# Mutations in a minibinder directed at a Bacillaceae pathogenicity locus protein

The target was a pathogenicity locus protein from Bacillaceae, or possibly one domain of it: MKTKSMKRPKLPLTTEEKALLRKVKLKISDISRVDAEDLAIIINASYERALTLRGLAQFQMIPSIGVRLSEDLVYKLELYHLNDMKKMDGATLLNQLEEKLGYWTDPCVEDQLRCVIHHANHPNSDKQWHDFTDERKAFRKEYGYPISRPRKAWHDKRDG

The starting binder was a 64-residue miniprotein: QAPFSDEDVERMIRRVARRIARFLRRNGYSSSDDADDDEEEALRRALRPRVPPYLQRRLAAARQ

Predicted starting complex, target first:
Amino acid sequence: MKTKSMKRPKLPLTTEEKALLRKVKLKISDISRVDAEDLAIIINASYERALTLRGLAQFQMIPSIGVRLSEDLVYKLELYHLNDMKKMDGATLLNQLEEKLGYWTDPCVEDQLRCVIHHANHPNSDKQWHDFTDERKAFRKEYGYPISRPRKAWHDKRDG
Amino acid sequence: QAPFSDEDVERMIRRVARRIARFLRRNGYSSSDDADDDEEEALRRALRPRVPPYLQRRLAAARQ
Repeated sequence: MKTKSMKRPKLPLTTEEKALLRKVKLKISDISRVDAEDLAIIINASYERALTLRGLAQFQMIPSIGVRLSEDLVYKLELYHLNDMKKMDGATLLNQLEEKLGYWTDPCVEDQLRCVIHHANHPNSDKQWHDFTDERKAFRKEYGYPISRPRKAWHDKRDG
Repeated sequence: QAPFSDEDVERMIRRVARRIARFLRRNGYSSSDDADDDEEEALRRALRPRVPPYLQRRLAAARQ
């Protein structure tokens, strides 16, 4: 018996793409588990768009990871699949994200990145991002942030 | 560059339809066991009217 499940990712699907999914009886919640090549054919899209949509869906299926971090992973860091993240380091990835954004982030963003990397290596884990807070605090207390870290804070950002 | 042949497109569509049908069965979306061939044909029919840009590029690469 399957007792749970169908977390529905927030995806920028068009009305026609949703209709095409329905034609083949696929739900939006299924997208994370469909090969990107097949998805491109199913929704009549480019491979790059299919990679984007599948990546956004896949990251949002991770416990405690929402659409905002998933968008950063796909659009800022060009990461499209959990399997590509297995050997990444959360602190390094946070530094790269901040360089792309131009401002330093809420500290919990690194906890979320560490959580995503953990789930890439442990697909059946139920850990959430706050389970990585102590690990991040210990690391940053000992090693700090790079000198090149943006000086502007995420809460100082003007809407551009 | 020449478009994909009807044979190449049909082969890829058949392959994708089988993958979708397997996915639907594995997830309990299929109606019944006796619909397997009919469902694959319906899926091929749903896919066949379009040749998406990815499929065109992939089939062109396979011809080299």

The target site combined hydrophobic helical residues (L20, V24, I41, I42) with acidic ones (D30, E37, D38), bordered by loops carrying K25, L26, K27, R33 and N44 to S46. The binder presented two helices and their connecting loop to this surface. All structures and effects reported here are unverified predictions from a structural model.

Each design was made from, and compared with, the best so far, here called the working design.

## Design 1: R19→N and L24→H

Introducing R19→N and L24→H into the binder increased its predicted affinity for the target. Both positions lay in the first helix. R19 had formed salt bridges with target D35 and D38, whereas N19 hydrogen-bonded to D38. L24 had rested against target K25, whereas H24 hydrogen-bonded to the backbone of target V24 and K25. Histidine may have suited these exposed backbone groups, with which a leucine side chain cannot bond, but neither mutation was tested alone. This became the working design.

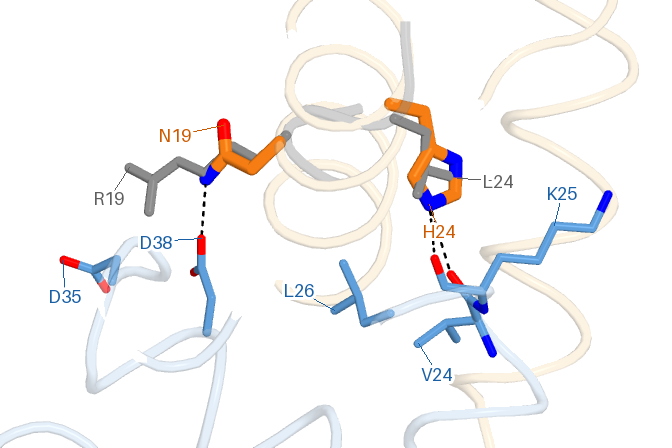
R19→N and L24→H near target V24, K25, L26, D35 and D38, with old side chains in gray, new ones in orange and target residues in blue. In every panel, a dashed line is a polar contact in that particular model; the discussion ignores those that don't recur across predictions.

## Design 2: S32→T

With S32→T introduced, predicted binding held steady. Neither serine nor threonine made a lasting contact with the target from this loop position, so the extra methyl group probably had nothing to act on. S32 was retained.

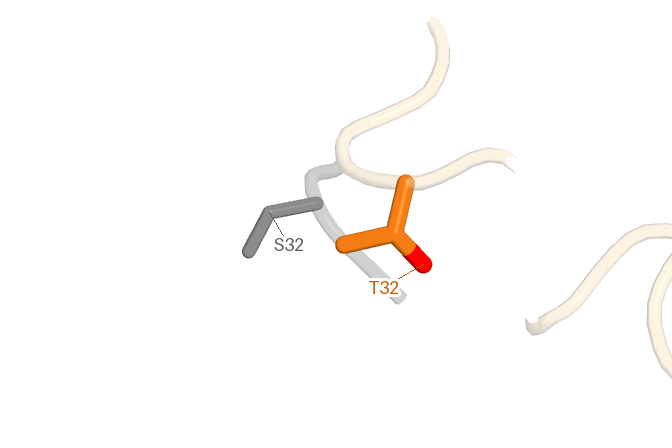
S32→T, with no target residue close enough to be drawn.

## Design 3: H24→D

For H24→D, the predicted verdict was severe impairment. H24 had bonded to the backbone of target V24 and K25, but the aspartate variant could not be placed on the target with confidence, so its contacts were unknown. A short carboxylate, normally unable to donate a hydrogen bond, may have been a poor partner for backbone carbonyls. H24 was retained.

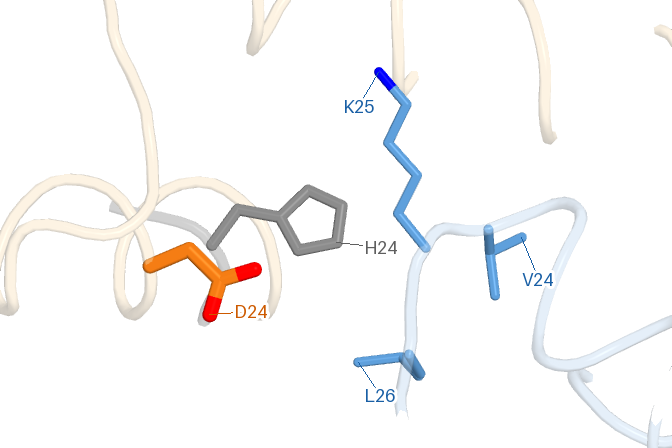
H24→D laid onto the earlier design's pose, beside target V24, K25 and L26.

## Design 4: Y29→R

When introduced into the binder's loop, Y29→R had little effect on modelled binding. Y29 had lain against target K27 and D30 and hydrogen-bonded to D30. Arginine still touched K27 and formed a salt bridge with D30, but brought its positive charge close to target K27 and R33, so attraction and repulsion may have cancelled. Binder H24 also traded its backbone bond to target K25 for contact with L26. The mutation was not kept.

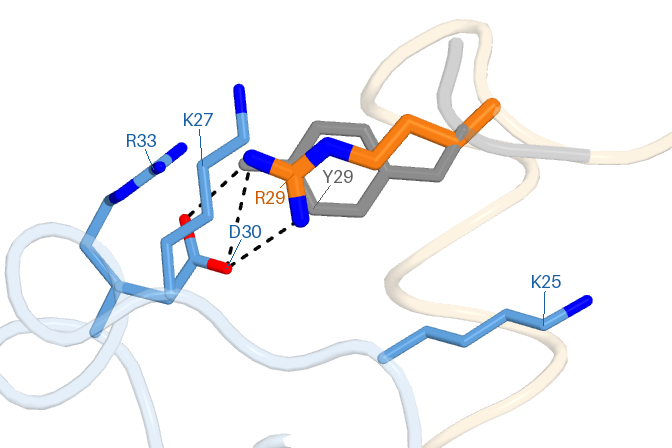
Y29→R among target K25, K27, D30 and R33.

## Design 5: P53→N

Relative to the working design, P53→N greatly raised the computed affinity. Proline had made no stable target contact from this position in the second helix, whereas asparagine hydrogen-bonded to target N44. Binder R57 also gained a hydrogen bond to N44, Y54 gained one to target E37, and R50 met target I41, although binder V16 lost touch with I41 and I42.

Amide side chains pair well because each can donate and accept hydrogen bonds. Removing proline, which lacks a backbone NH, may also have let the helix settle more favorably against the target. This became the working design.

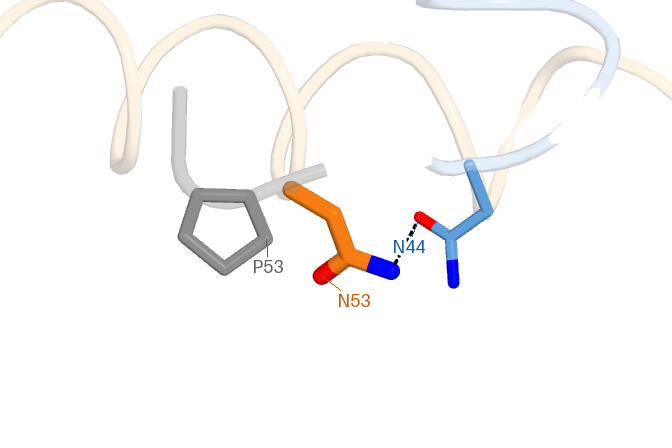
P53→N beside target N44, with the old binder laid onto the new pose.

## Design 6: F23→Q and G28→Q

Together, F23→Q and G28→Q rendered the binder far less sticky toward the target in the model. F23, in the first helix, had covered target L26, D30 and R33; glutamine reached only L26 and D30. Loop position 28 made no lasting contact with either side chain. Nearby, binder Y29 lost its hold on target K27 and D30, and binder R26 approached the like-charged target R33. Losing the aromatic ring, losing a glycine that may have let the loop turn, or both could have been responsible. Neither mutation was kept.

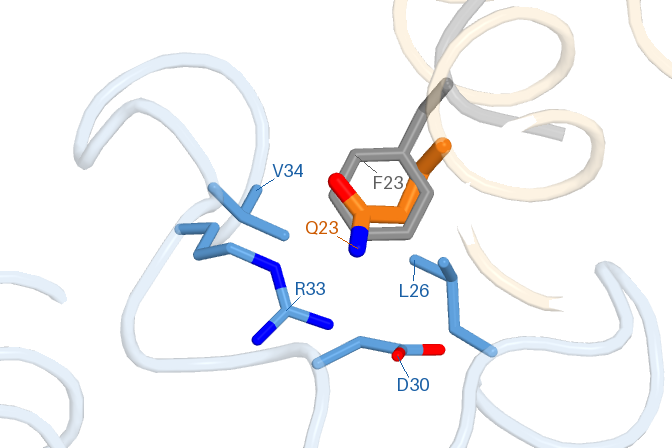
F23→Q facing target L26, D30, R33 and V34.

## Design 7: Y29→R with N53 present

Introducing Y29→R into the newer working design left its predicted affinity essentially unchanged. As before, a salt bridge replaced the hydrogen bond to target D30, the arginine sat near the positive K27 and R33 of the target, and binder H24 shifted its contacts in the same way. The exchange thus appeared even in both backgrounds, and Y29 stayed.

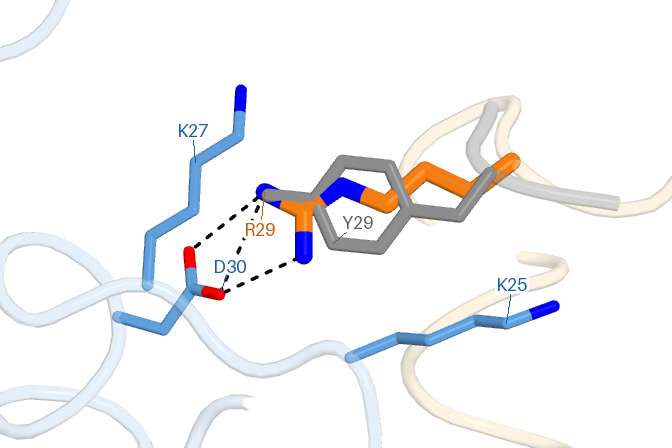
Y29→R near target K25, K27 and D30.

## Design 8: R50→L

With R50→L introduced, the model indicated tighter binding. From the second helix, R50 had leaned on target L20 and I41. Leucine kept those contacts and extended them to target I42 and N44, while binder L47 drew away from I42. A branched nonpolar side chain probably fitted this largely hydrophobic patch better than a charged one, which is costly to shield from water. This became the working design.

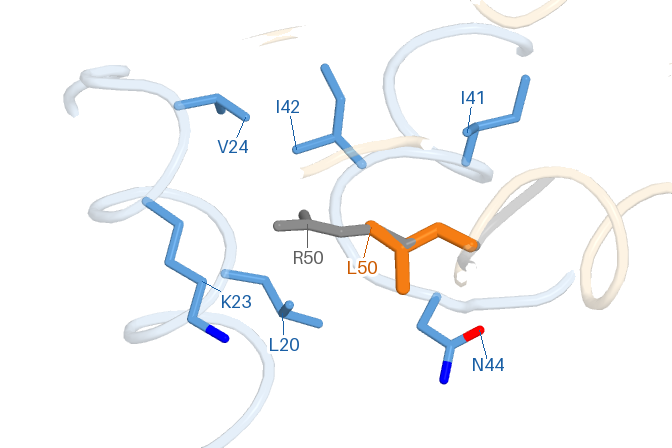
R50→L among target L20, K23, V24, I41, I42 and N44.

## Design 9: Y54→F and R57→N

For Y54→F with R57→N, the computed verdict was impairment. Both lay in the second helix. Phenylalanine preserved the tyrosine's contacts with target E37, A40 and I41 but, lacking a hydroxyl, lost the hydrogen bond to E37. R57 had lain along target N44 and A45, bonding to N44 and the A45 backbone; the shorter asparagine held no stable contact. Either loss could have contributed, and both mutations were discarded.

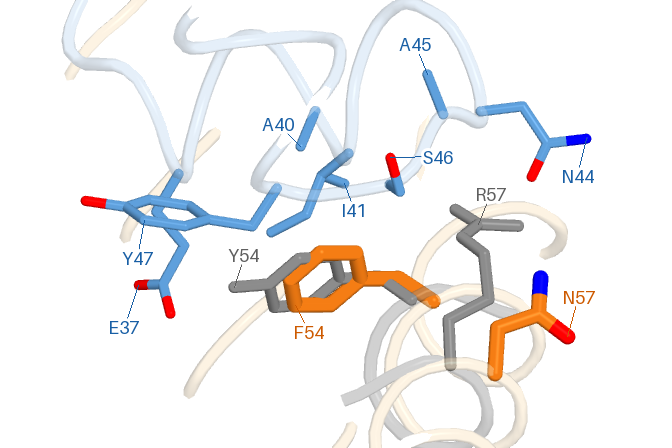
Y54→F and R57→N beside target E37, A40, I41, N44, A45, S46 and Y47.

## Design 10: R15→K

When introduced into the first helix, R15→K had no appreciable effect on predicted binding. Arginine had formed salt bridges with target E37 and D38, whereas lysine paired only with E37. A positive charge near these acids may have been sufficient, or the position may have mattered little. R15 was retained.

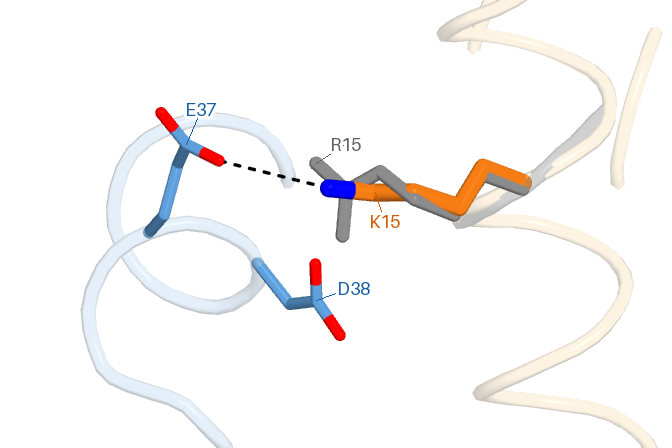
R15→K opposite target E37 and D38.

## Design 11: V51→L and R58→L

Relative to the working design, V51→L with R58→L lowered the expected affinity. In the second helix, V51 had only grazed target I41, and leucine engaged it more fully, but binder M12 and L50 lost their contacts with I41. L58 gave up the arginine's salt bridge to target E37 and found no other partner. Crowding around I41 and the missing charge pair were both plausible causes. Neither mutation was carried forward.

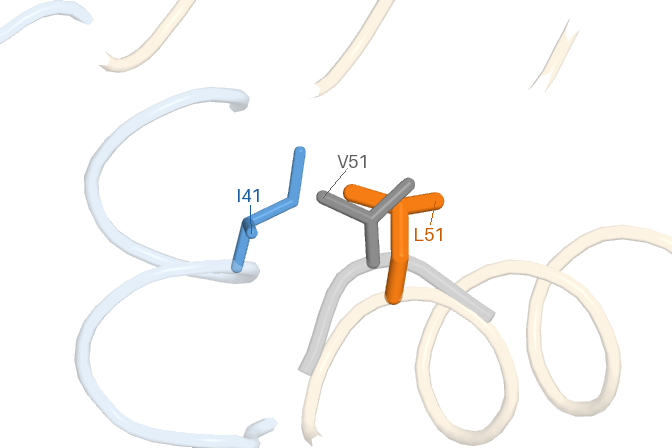
V51→L beside target I41.

## Design 12: L43→N and A46→L

The pair L43→N and A46→L left the binder about as sticky toward the target as before, by prediction. In the second helix, L43 had rested on target V24, whereas asparagine only brushed V24 and K23. A46 had scarcely reached V24, whereas leucine lay against target K23. Elsewhere, binder E39 gained a salt bridge to target K25, and binder L50 lost contact with target L20. Gains and losses may have balanced, and the working design stood.

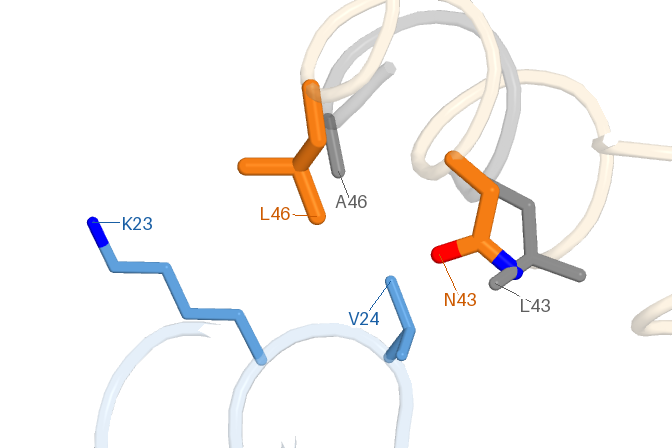
L43→N and A46→L near target K23 and V24.

## Design 13: L47→K

Introducing L47→K sharply decreased the binder's predicted affinity. L47, in the second helix, had made only glancing contact with target I41 and I42. Lysine made no lasting contact, and the binder adopted a different pose. Such light contacts did not explain so large a loss; the leucine may have supported the binder's own fold, or a charge may have been unwelcome beside the hydrophobic patch. L47 was retained.

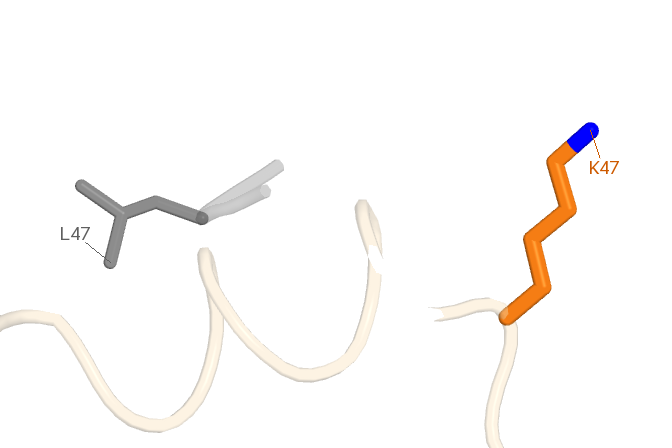
L47→K, with the old binder laid onto the new pose and no target residue close enough to be drawn.

## Design 14: L50→A and R57→K

With L50→A and R57→K introduced, modelled binding became looser. Alanine touched only target I41, where leucine had also reached L20, I42 and N44. Lysine preserved the arginine's hydrogen bond to target N44 and its contact with A45, but not the bond to the A45 backbone. Binder N53 also lost its bond to N44. The result was consistent with a need for nonpolar bulk at position 50 and arginine at 57, although their contributions could not be separated. Both mutations were discarded.

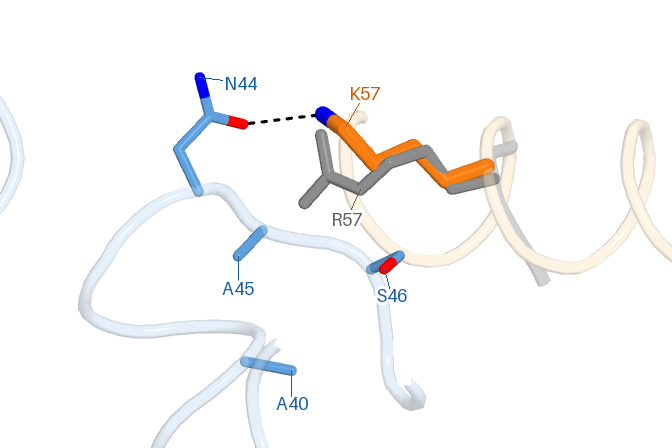
R57→K beside target A40, N44, A45 and S46.

## Design 15: I20→M and V51→I

For I20→M with V51→I, the predicted verdict was heavy impairment. In the first helix, I20 had rested on target V24 and I42; methionine kept I42 but exchanged V24 for L26. I51 engaged target I41 more closely than valine had, and binder N53 lost its hydrogen bond to target N44. These modest shifts did not fully account for the size of the loss. As in design 11, extra bulk at position 51 accompanied a setback, but it was never tested alone. Neither mutation was kept.

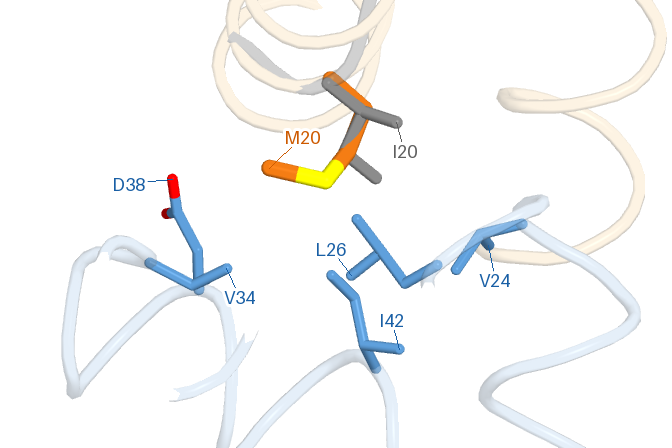
I20→M among target V24, L26, V34, D38 and I42.

## Design 16: A46→N

When introduced into the second helix, A46→N had little effect on computed binding. Alanine had lightly touched target V24, whereas asparagine hydrogen-bonded to the backbone of target K23. At the edge of the site, this bond may have been worth little more than the bonds to water it replaced. A46 was retained.

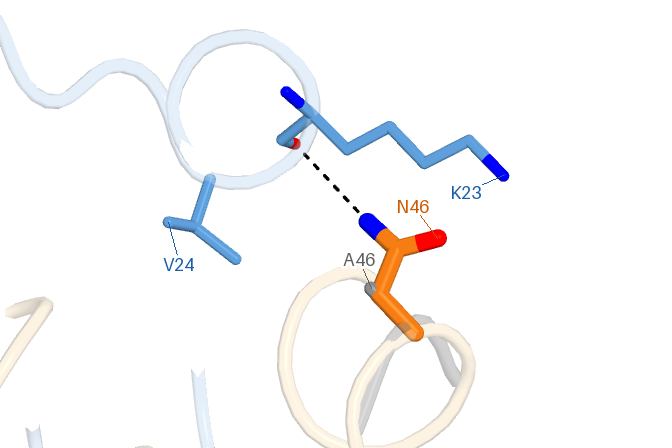
A46→N near target K23 and V24.

## The final design

The best overall was design 8, which carried R19→N, L24→H, R50→L and P53→N. It had a confidently modelled interface and was predicted to bind far better than the starting binder.

Its sequence was: QAPFSDEDVERMIRRVARNIARFHRRNGYSSSDDADDDEEEALRRALRPLVPNYLQRRLAAARQ

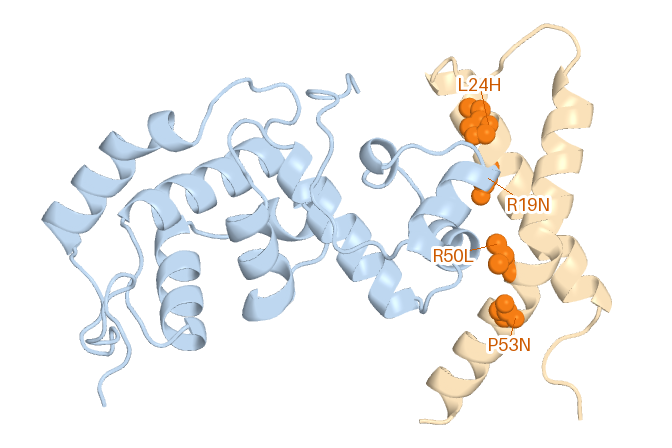
The final complex, with the target in pale blue, the binder in pale orange and side chains that differ from the start as orange spheres.

## What the target wanted from a binder

The predictions favored a nonpolar center ringed by hydrogen bonds. At the center, target L20, V24, I41 and I42 were covered chiefly by binder I20 and L50, with L47 alongside. On one flank, target N44 and A45 were met by an amide at binder position 53 and an arginine at 57, while target E37 paired with the hydroxyl of Y54 and the charge of R58. On the other, binder F23 covered target L26 and R33, H24 bonded to the target backbone, and N19 bonded to target D38. Among single mutations, the predicted gains came from asparagine at 53 and leucine at 50; support for positions 19, 20, 23, 54, 57 and 58 rested on paired mutations.

The predictions argued most clearly against aspartate at binder position 24, lysine at 47 and proline at 53 and, more tentatively, against enlarging V51 or replacing G28. The substitutions tried at positions 15, 29, 32 and 46 were tolerated without benefit, even where they introduced a salt bridge or hydrogen bond.